# An antibody Fv against an SCP2 sterol-binding domain-containing protein

The target was an SCP2 sterol-binding domain-containing protein from an Actinomycetes bacterium.

Target sequence: MFVAESAREFFEELPGRIDPGRTRGTTASYRFDVDGAGSWRVELDNGDVRVSESESAAAADCVIQASEDTFMKIVRGEQNPATAYMLGKVKAKGDTGLALRLRDLFA

Starting Fv, numbered sequentially along each chain: VH: QVQLVQSGPEVKKPGTSMKISCKASGFPSPLLYTQWVRQARGQRLEWIGWIPDIDSEPNYAQKFQERVTITRDMSTSTAYMELSSLRSEDTAVYYCAAGEFNSVGKIYWGQGTLVTVSS VL: DIQMTQSPSSLSASVGDRVTITCRASQSVDDNLNWYQQKPGRAPKLLIYAASKLASGVPSRFSGSGSGTDFTLTISSLQPEDFATYYCQQLSDDVFTFGQGTKLEIK

In silico complex, binder last:
């Protein structure tokens, strides 16, 4: 069972956790700006997944922003992402269709 | 134009089921969720349940847990709410409501569907 | 389910008055609270989200405050269009319970 203690640990483990079958057919880039922790880029290339630490100005198809507390609650299943977004605790920019696909692609 | 359009009014006998649809059209960004609320004449708003469009797992108020099913069809942008074992106290106007991505601070409401349960 | 209790159940006021309505939760909901206005025969309208944030298109005479269990909706100078029923709703536990409502009537 994957249990991350921090955003950094979550992103370090992510390449080994993602199911290539769920990302097949998708070519896209995400940037996650986790306030208080850092920024990460996740690149999907038709089943291939690359995760790297990113500069906060780097371009991506979809940019997700949240505090580390909110981010970790979502990862642990303690905060529904839709509720977090409804209340302004998570922000997204760019391709909003990609934001909706996060759970489907990364679950 | 942006709107949520619900199915029309229904008259039902006690012990039967009803199912309301809520179709979304004209939204500039994807929906995040659809929730369902009812209000009997002269009574308070009552939250029934919701389904987030990011996740297919609905959540229901305890009062309705054993009788309600909320589903969605992403291909038609339509949410559904079914309530079984109807009783006269289920007579109410039923509303769907949704929020869209990147529109924090906006909630869209359907026009309401009157469901009347009588013998 | 978290119970939400509003006070008062009804009140009468005049145009120009300052009005406060309170909402108490049976357990902490942090700032996960919305306020709504509803006129007869109409669907509710969002006024305040996340306890204190003003919804799109809502006049600045409306404000919200509080966190945890005690919340207040304030109308700083009552206008004729503000006579309605007001509801709080908590969104803390993915079961989004409403308060019983407060009817605001013209004096």
């Amino acid at each position: 069972m994957f249990v991350a203690e921090s955003a950094r640990e979550f992103f370090e483990e992510l390449p080994g956790r993602i199911d290539p079958g769920r990302t097949r057919g998708t070519t896209a880039s995400y940037r996650f700006d986790v306030d208080g922790a850092g920024s990460w880029r996740v690149e999907l290339d038709n089943g291939d997944v690359r995760v790297s630490e990113s500069e906060s100005a780097a371009a991506a198809d979809c940019v997700i922003q949240a505090s580390e507390d909110t981010f970790m609650k979502i990862v642990r299943g303690e905060q529904n992402p839709a509720t977090a977004y409804m209340l302004g605790k998570v922000k997204a920019k760019g391709d909003t269709g990609l934001a909706l696909r996060l759970r489907d692609l990364f679950a | 134009q942006v709107q949520l359009v619900q199915s029309g009014p229904e008259v039902k006998k006690p012990g039967t089921s009803m199912k309301i649809s809520c179709k979304a059209s004209g939204f500039p960004s994807p929906l995040l969720y659809t929730q369902w609320v009812r209000q009997a004449r002269g009574q308070r708003l009552e939250w029934i349940g919701w389904i987030p469009d990011i996740d297919s797992e609905p959540n229901y108020a305890q009062k309705f847990q054993e009788r309600v099913t909320i589903t969605r069809d992403m291909s038609t942008s339509t949410a559904y709410m079914e309530l079984s074992s109807l009783r006269s106290e289920d007579t109410a106007v039923y509303y769907c409501a949704a929020g869209e991505f990147n529109s924090v601070g906006k909630i869209y409401w359907g026009q309401g569907t009157l469901v009347t349960v009588s013998s | 389910d978290i119970q939400m209790t509003q006070s008062p159940s009804s009140l009468s006021a005049s145009v120009g008055d300052r009005v406060t309505i309170t909402c108490r939760a049976s357990q902490s909901v942090d700032d996960n609270l919305n306020w709504y206005q509803q006129k007869p025969g109409r669907a509710p309208k969002l006024l305040i989200y996340a306890a204190s944030k003003l919804a799109s298109g809502v006049p600045s005479r409306f404000s919200g405050s509080g966190s945890g269990t005690d919340f207040t909706l304030t109308i700083s100078s009552l206008q004729p269009e503000d006579f309605a029923t007001y509801y709080c709703q908590q969104l803390s536990d993915d079961v989004f319970t409403f308060g019983q409502g407060t009817k605001l009537e013209i004096k």

All structures and effects on binding were computed, not measured, and reflect how a structure prediction model judged the interface.

## VH G99S

VH Gly99, in CDR-H3, had no stable contact with the target. The serine variant outperformed the starting design in silico and became the current lead. VH Ser99 and VH Leu32 now rested against target Met86, while VH Tyr33 reached target Ala82 and Thr83. The small side chain probably filled a gap beside the methionine.

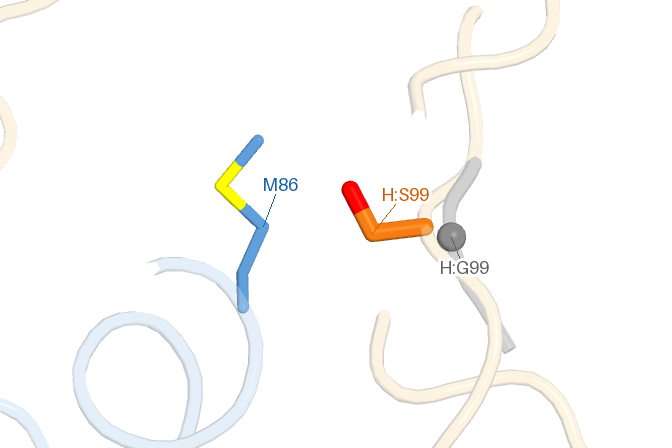
VH G99S beside target Met86, with the old side chain gray, the new one orange and the target residue blue. Only one of the repeated predictions is pictured each time, with dashes for its possible hydrogen bonds; the discussion ignores those that don't recur across predictions.

## VL D30P

In CDR-L1, VL Asp30 formed a salt bridge with target Lys73. Proline ranked lower. It made no lasting contact, and the packing of VH Ser99 against target Met86 also disappeared. Losing the charge pair was a likely cause.

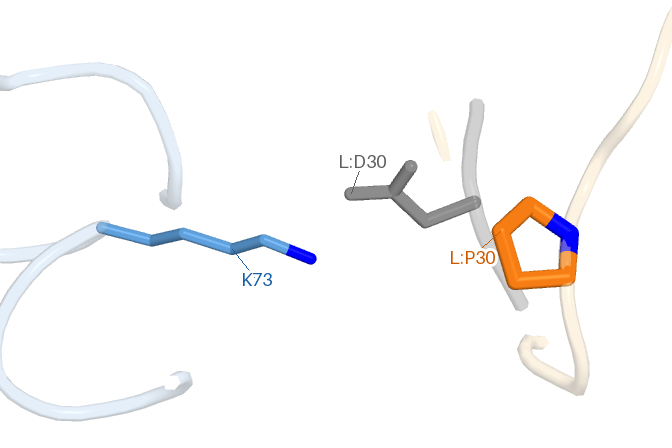
VL D30P with target Lys73.

## VH N102S

VH Asn102, in CDR-H3, hydrogen-bonded to the backbone of target Ala92. Serine left the ranking essentially unchanged and was not kept. The bond vanished without replacement, suggesting that it had contributed little.

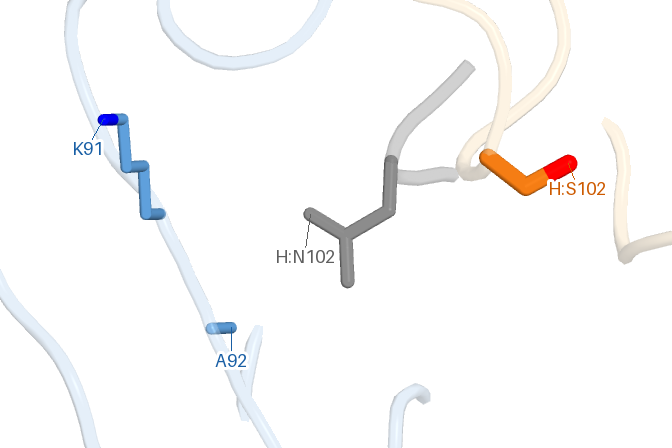
VH N102S near target Lys91 and Ala92.

## VH F101K

VH Phe101, in CDR-H3, lay against target Tyr85, Ala92, Thr96, Ala99 and Leu100. Lysine was expected to hurt binding badly. The Fv shifted, and a hydrogen bond to the backbone of target Ala92 replaced the ring's packing. This largely nonpolar patch seemed a poor home for a charge.

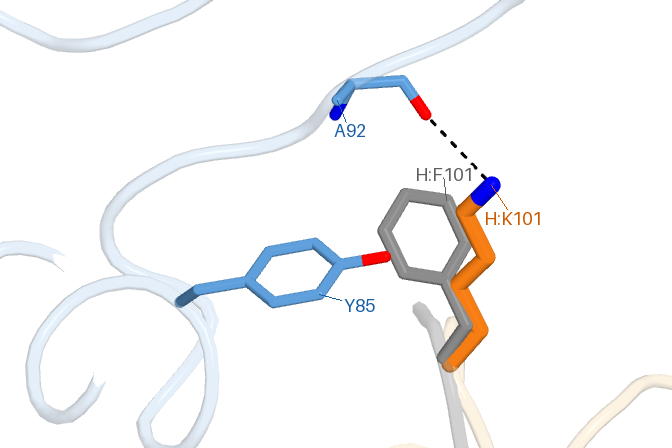
VH F101K with target Tyr85 and Ala92, the old binder superimposed on the new pose.

## VL L91S

In CDR-L3, VL Leu91 met target Thr83 through packing and a backbone hydrogen bond. Serine underperformed in silico. Both interactions survived, but VH contacts with target Asn80, Thr83 and Leu100 were lost. Leucine's bulk may have helped position the neighboring domain.

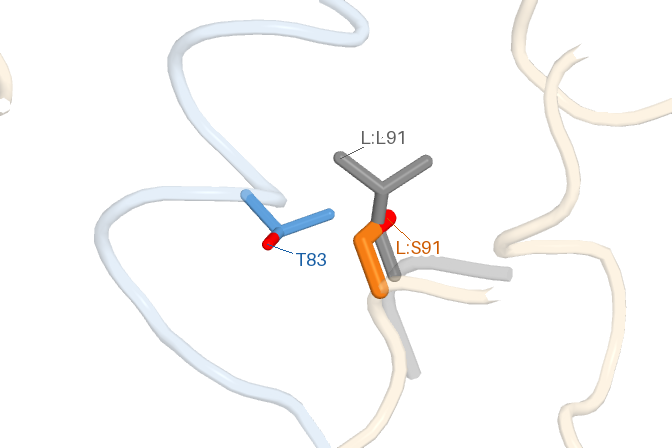
VL L91S beside target Thr83.

## VL Y49W

The framework residue VL Tyr49 leaned on target Leu87. With tryptophan, the design ranked far lower. The larger ring touched target Gly88 as well, but VH Pro30 and VH Tyr33 lost contacts, perhaps because the added bulk disturbed the fit elsewhere.

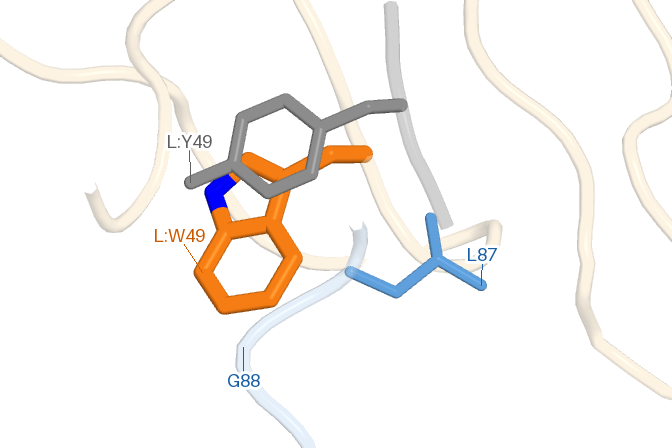
VL Y49W with target Leu87 and Gly88.

## VH S56G + VL Y49L

This step changed VH Ser56, which grazed target Arg103 from CDR-H2, and VL Tyr49, which touched target Leu87. The pair was expected to hurt. VH Gly56 had no regular partner, VL Leu49 retained its contact, and CDR-H1 lost some packing. Tyrosine may have fitted better than either replacement, although the glycine could also have been responsible.

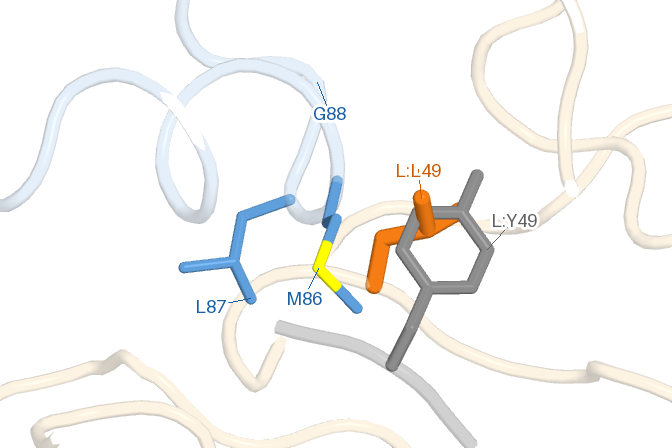
VL Y49L near target Met86, Leu87 and Gly88.

## VH F101Y + VL D31E

VH Phe101 covered the nonpolar patch around target Tyr85, and VL Asp31, in CDR-L1, formed a salt bridge with target Lys89. The double mutant ranked below the current lead. Tyrosine kept the same partners, whereas glutamate only brushed the lysine. The longer acid may have spoiled the bridge's geometry, though a cost from the tyrosine hydroxyl could not be excluded.

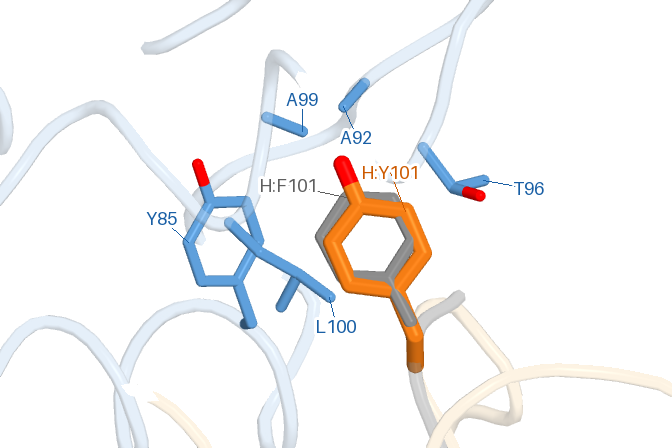
VH F101Y among target Tyr85, Ala92, Thr96, Ala99 and Leu100.

## VH G105W

VH Gly105, in CDR-H3, shared a backbone-to-backbone hydrogen bond with target Met86. Tryptophan underperformed severely in silico. The Fv could not be placed reliably, so no new contacts could be assigned. Such a close approach of backbones probably left no room for a large ring.

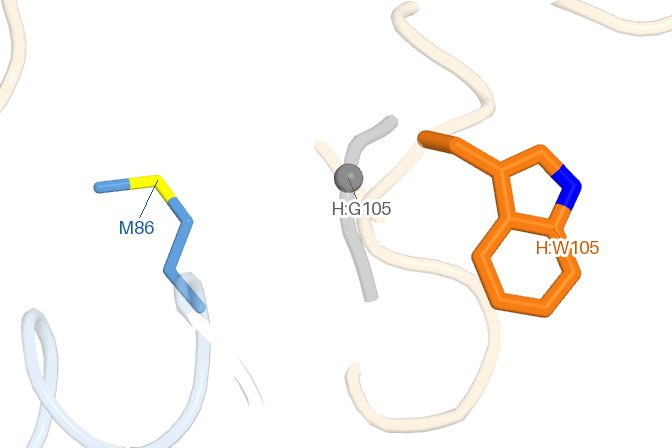
VH G105W with target Met86.

## VL F96L

VL Phe96, in CDR-L3, rested on target Thr83. Leucine ranked about level with the current lead and was not adopted. It preserved that contact, so an aromatic ring seemed unnecessary. Elsewhere, VL Asp94 gained a salt bridge with target Arg103, while VH Pro30 left target Leu100.

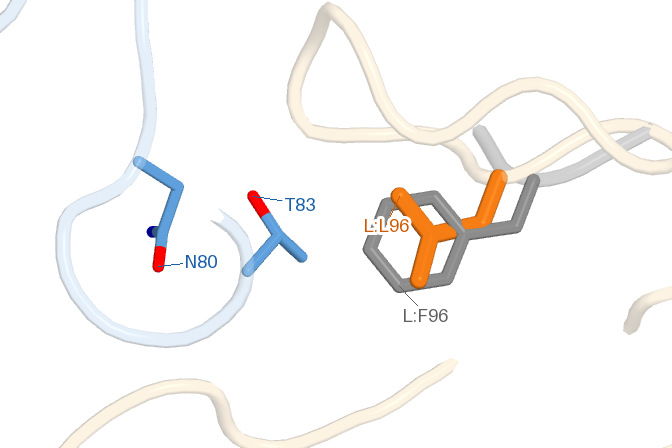
VL F96L near target Asn80 and Thr83.

## VH F101Y + VH N102D

Before these mutations, VH Phe101 occupied the nonpolar patch and VH Asn102 bonded to the backbone of target Ala92. The combination ranked lower. In a shifted pose, tyrosine retained only target Thr96 and Leu100, and aspartate scarcely reached target Ala92. Added polarity may have drawn the loop off the patch, but neither mutation was tested alone.

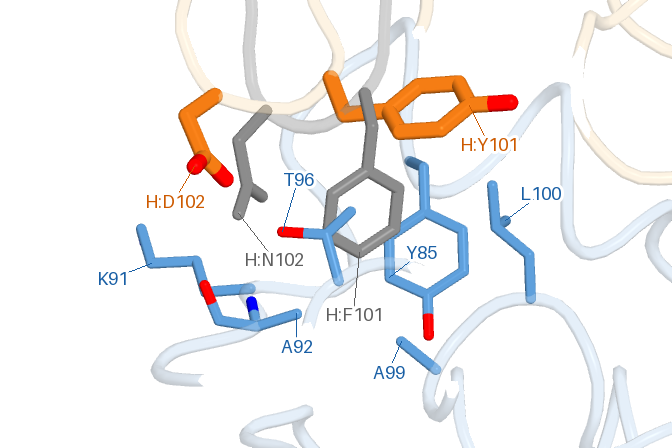
VH F101Y + VH N102D with target Tyr85, Lys91, Ala92, Thr96, Ala99 and Leu100.

## VH I107A + VL L91Y

VH Ile107, in CDR-H3, contacted target Met86, while VL Leu91 engaged target Thr83. Together, the mutations were expected to hurt greatly. No dependable model of the complex emerged to explain why. A cavity beside the methionine and crowding by the tyrosine were both plausible.

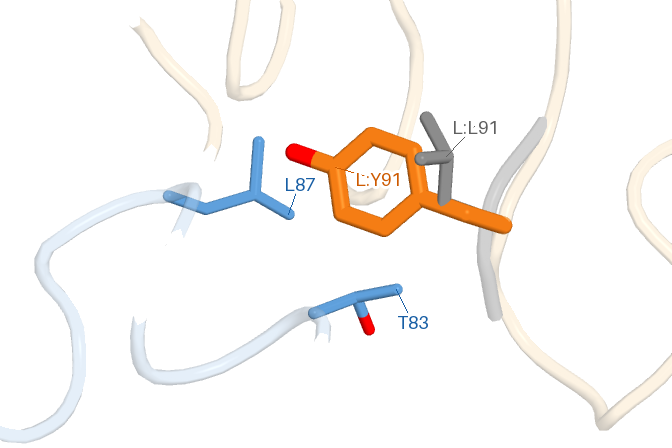
VL L91Y with target Thr83 and Leu87, the variant superimposed on the earlier design's pose.

## VH F101L + VL N32D

VH Phe101 sat on the nonpolar patch, while VL Asn32, in CDR-L1, touched target Leu87 and hydrogen-bonded to target Gln79 and Lys89. This pair ranked higher and became the current lead.

VH Leu101 held on to target Tyr85, Thr96 and Ala99. VL Asp32 kept its packing and formed a salt bridge with target Lys89. VH Trp50 and VH Ile54 gained contacts, although CDR-L3 lost hydrogen bonds. The benefit may have come from the new charge pair, from a smaller side chain that remained hydrophobic, or from both.

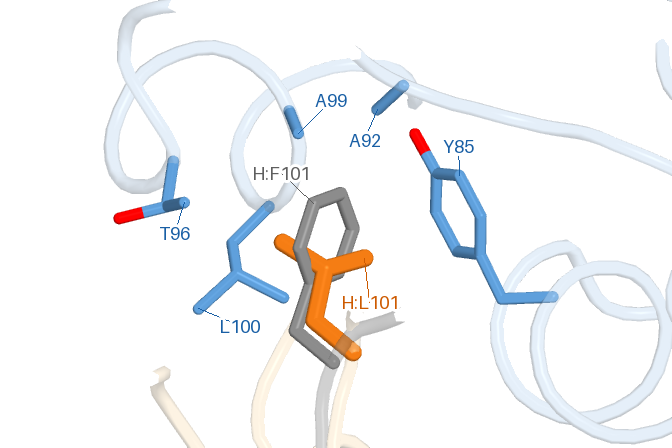
VH F101L among target Tyr85, Ala92, Thr96, Ala99 and Leu100.

## VH G105P + VL L91I

In the new lead, VH Gly105 still bonded to the backbone of target Met86, and VL Leu91 touched target Thr83. The variant underperformed in silico. The Fv moved, bringing proline against target Met86 and Gly88, and isoleucine against target Met86 and Leu87. Proline lacks an amide hydrogen and restricts the backbone, which may explain why the hydrogen bond disappeared, though either mutation could have lowered the ranking.

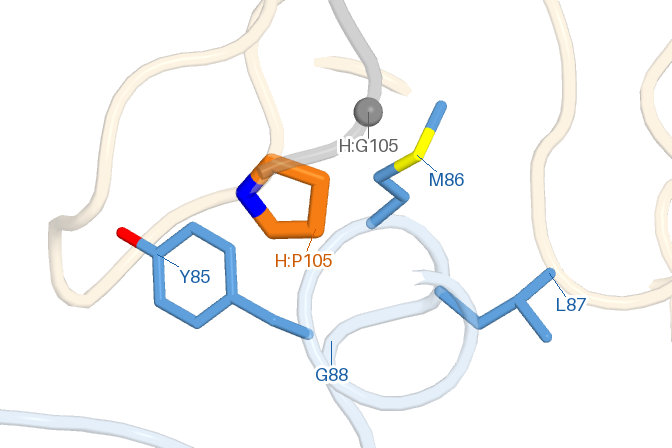
VH G105P beside target Tyr85, Met86, Leu87 and Gly88.

## VH P52L + VH I54F

Within CDR-H2, VH Pro52 skimmed target Ala82, and VH Ile54 fitted against target Pro81, Ala82 and Leu100. Enlarging both sent the design far down the ranking. Leucine packed against the alanine, but phenylalanine kept only target Leu100, and VH Ser99 parted from target Met86. The loop probably needed its compact shape, the rigidity of proline, or both.

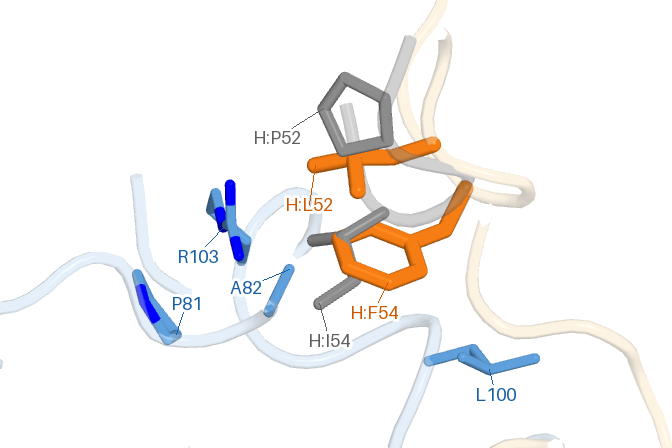
VH P52L + VH I54F with target Pro81, Ala82, Leu100 and Arg103.

## VH D55T

VH Asp55, in CDR-H2, made only glancing contact with target Arg103. Threonine was expected to hurt. It did pack against the arginine, but that apparently failed to compensate for removing a negative charge, which can attract without close contact.

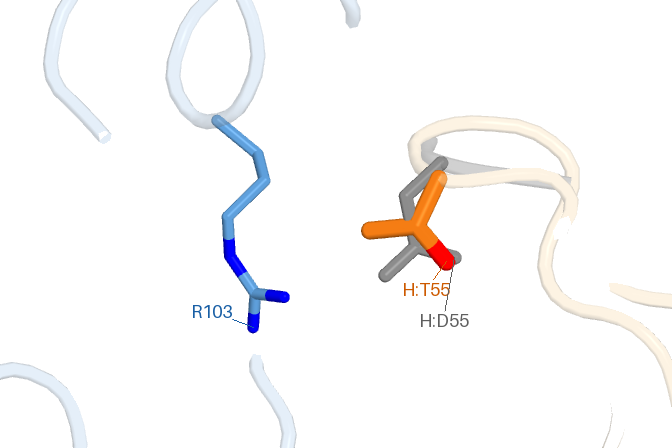
VH D55T beside target Arg103.

## VH L32V + VH K106L

VH Leu32, in CDR-H1, lay against target Tyr85 and Met86, and VH Lys106, in CDR-H3, just reached the same methionine. The double mutant underperformed by a wide margin in silico. Neither new residue maintained a contact, the pose changed, and VH Ile54 left target Pro81 and Ala82. Valine was perhaps too short, although its effect could not be separated from the loss of lysine.

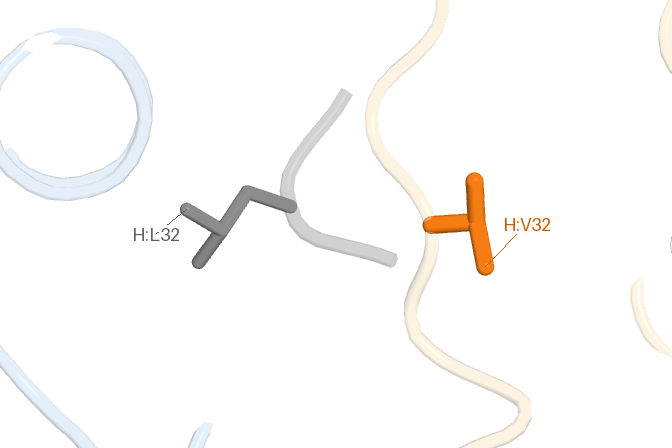
VH L32V, with the old binder superimposed on the new pose and no target residue near enough to draw.

## The final design

The best design carried VH G99S + VH F101L + VL N32D. It ranked far higher than the starting Fv, and its interface was predicted with moderate confidence.

Final Fv: VH: QVQLVQSGPEVKKPGTSMKISCKASGFPSPLLYTQWVRQARGQRLEWIGWIPDIDSEPNYAQKFQERVTITRDMSTSTAYMELSSLRSEDTAVYYCAASELNSVGKIYWGQGTLVTVSS VL: DIQMTQSPSSLSASVGDRVTITCRASQSVDDDLNWYQQKPGRAPKLLIYAASKLASGVPSRFSGSGSGTDFTLTISSLQPEDFATYYCQQLSDDVFTFGQGTKLEIK

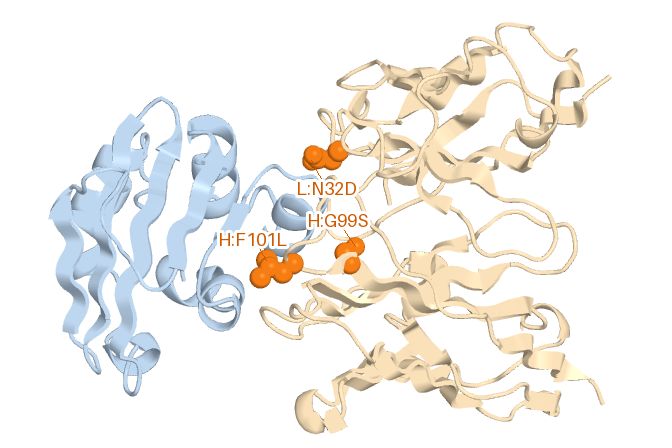
The final complex, with the target pale blue, the binder pale orange and the side chains changed from the start as orange spheres.

## What this target wants from a binder

The predictions favored close packing around target Met86, supplied by VH Leu32, Tyr33, Ser99 and Ile107, with VH Gly105 making a backbone hydrogen bond. Serine at VH 99 was the only mutation shown to improve the ranking on its own.

On the patch formed by target Tyr85, Thr96 and Ala99, they favored a nonpolar residue at VH 101, either leucine or phenylalanine. VH Pro30, Trp50 and Ile54 extended the packing, VL Leu91 and Phe96 met target Thr83, and VL Tyr49 met target Leu87. The preferred design also set aspartates opposite positive charges: VL Asp30 at target Lys73, VL Asp31 and Asp32 at target Lys89, and VH Asp55 near target Arg103.

Serine at VH 102 and leucine at VL 96 were tolerated. The predictions disfavored lysine at VH 101, tryptophan at VH 105 or VL 49, serine at VL 91, joint enlargement of VH 52 and 54, and the neutral replacements tried for VL Asp30 and VH Asp55.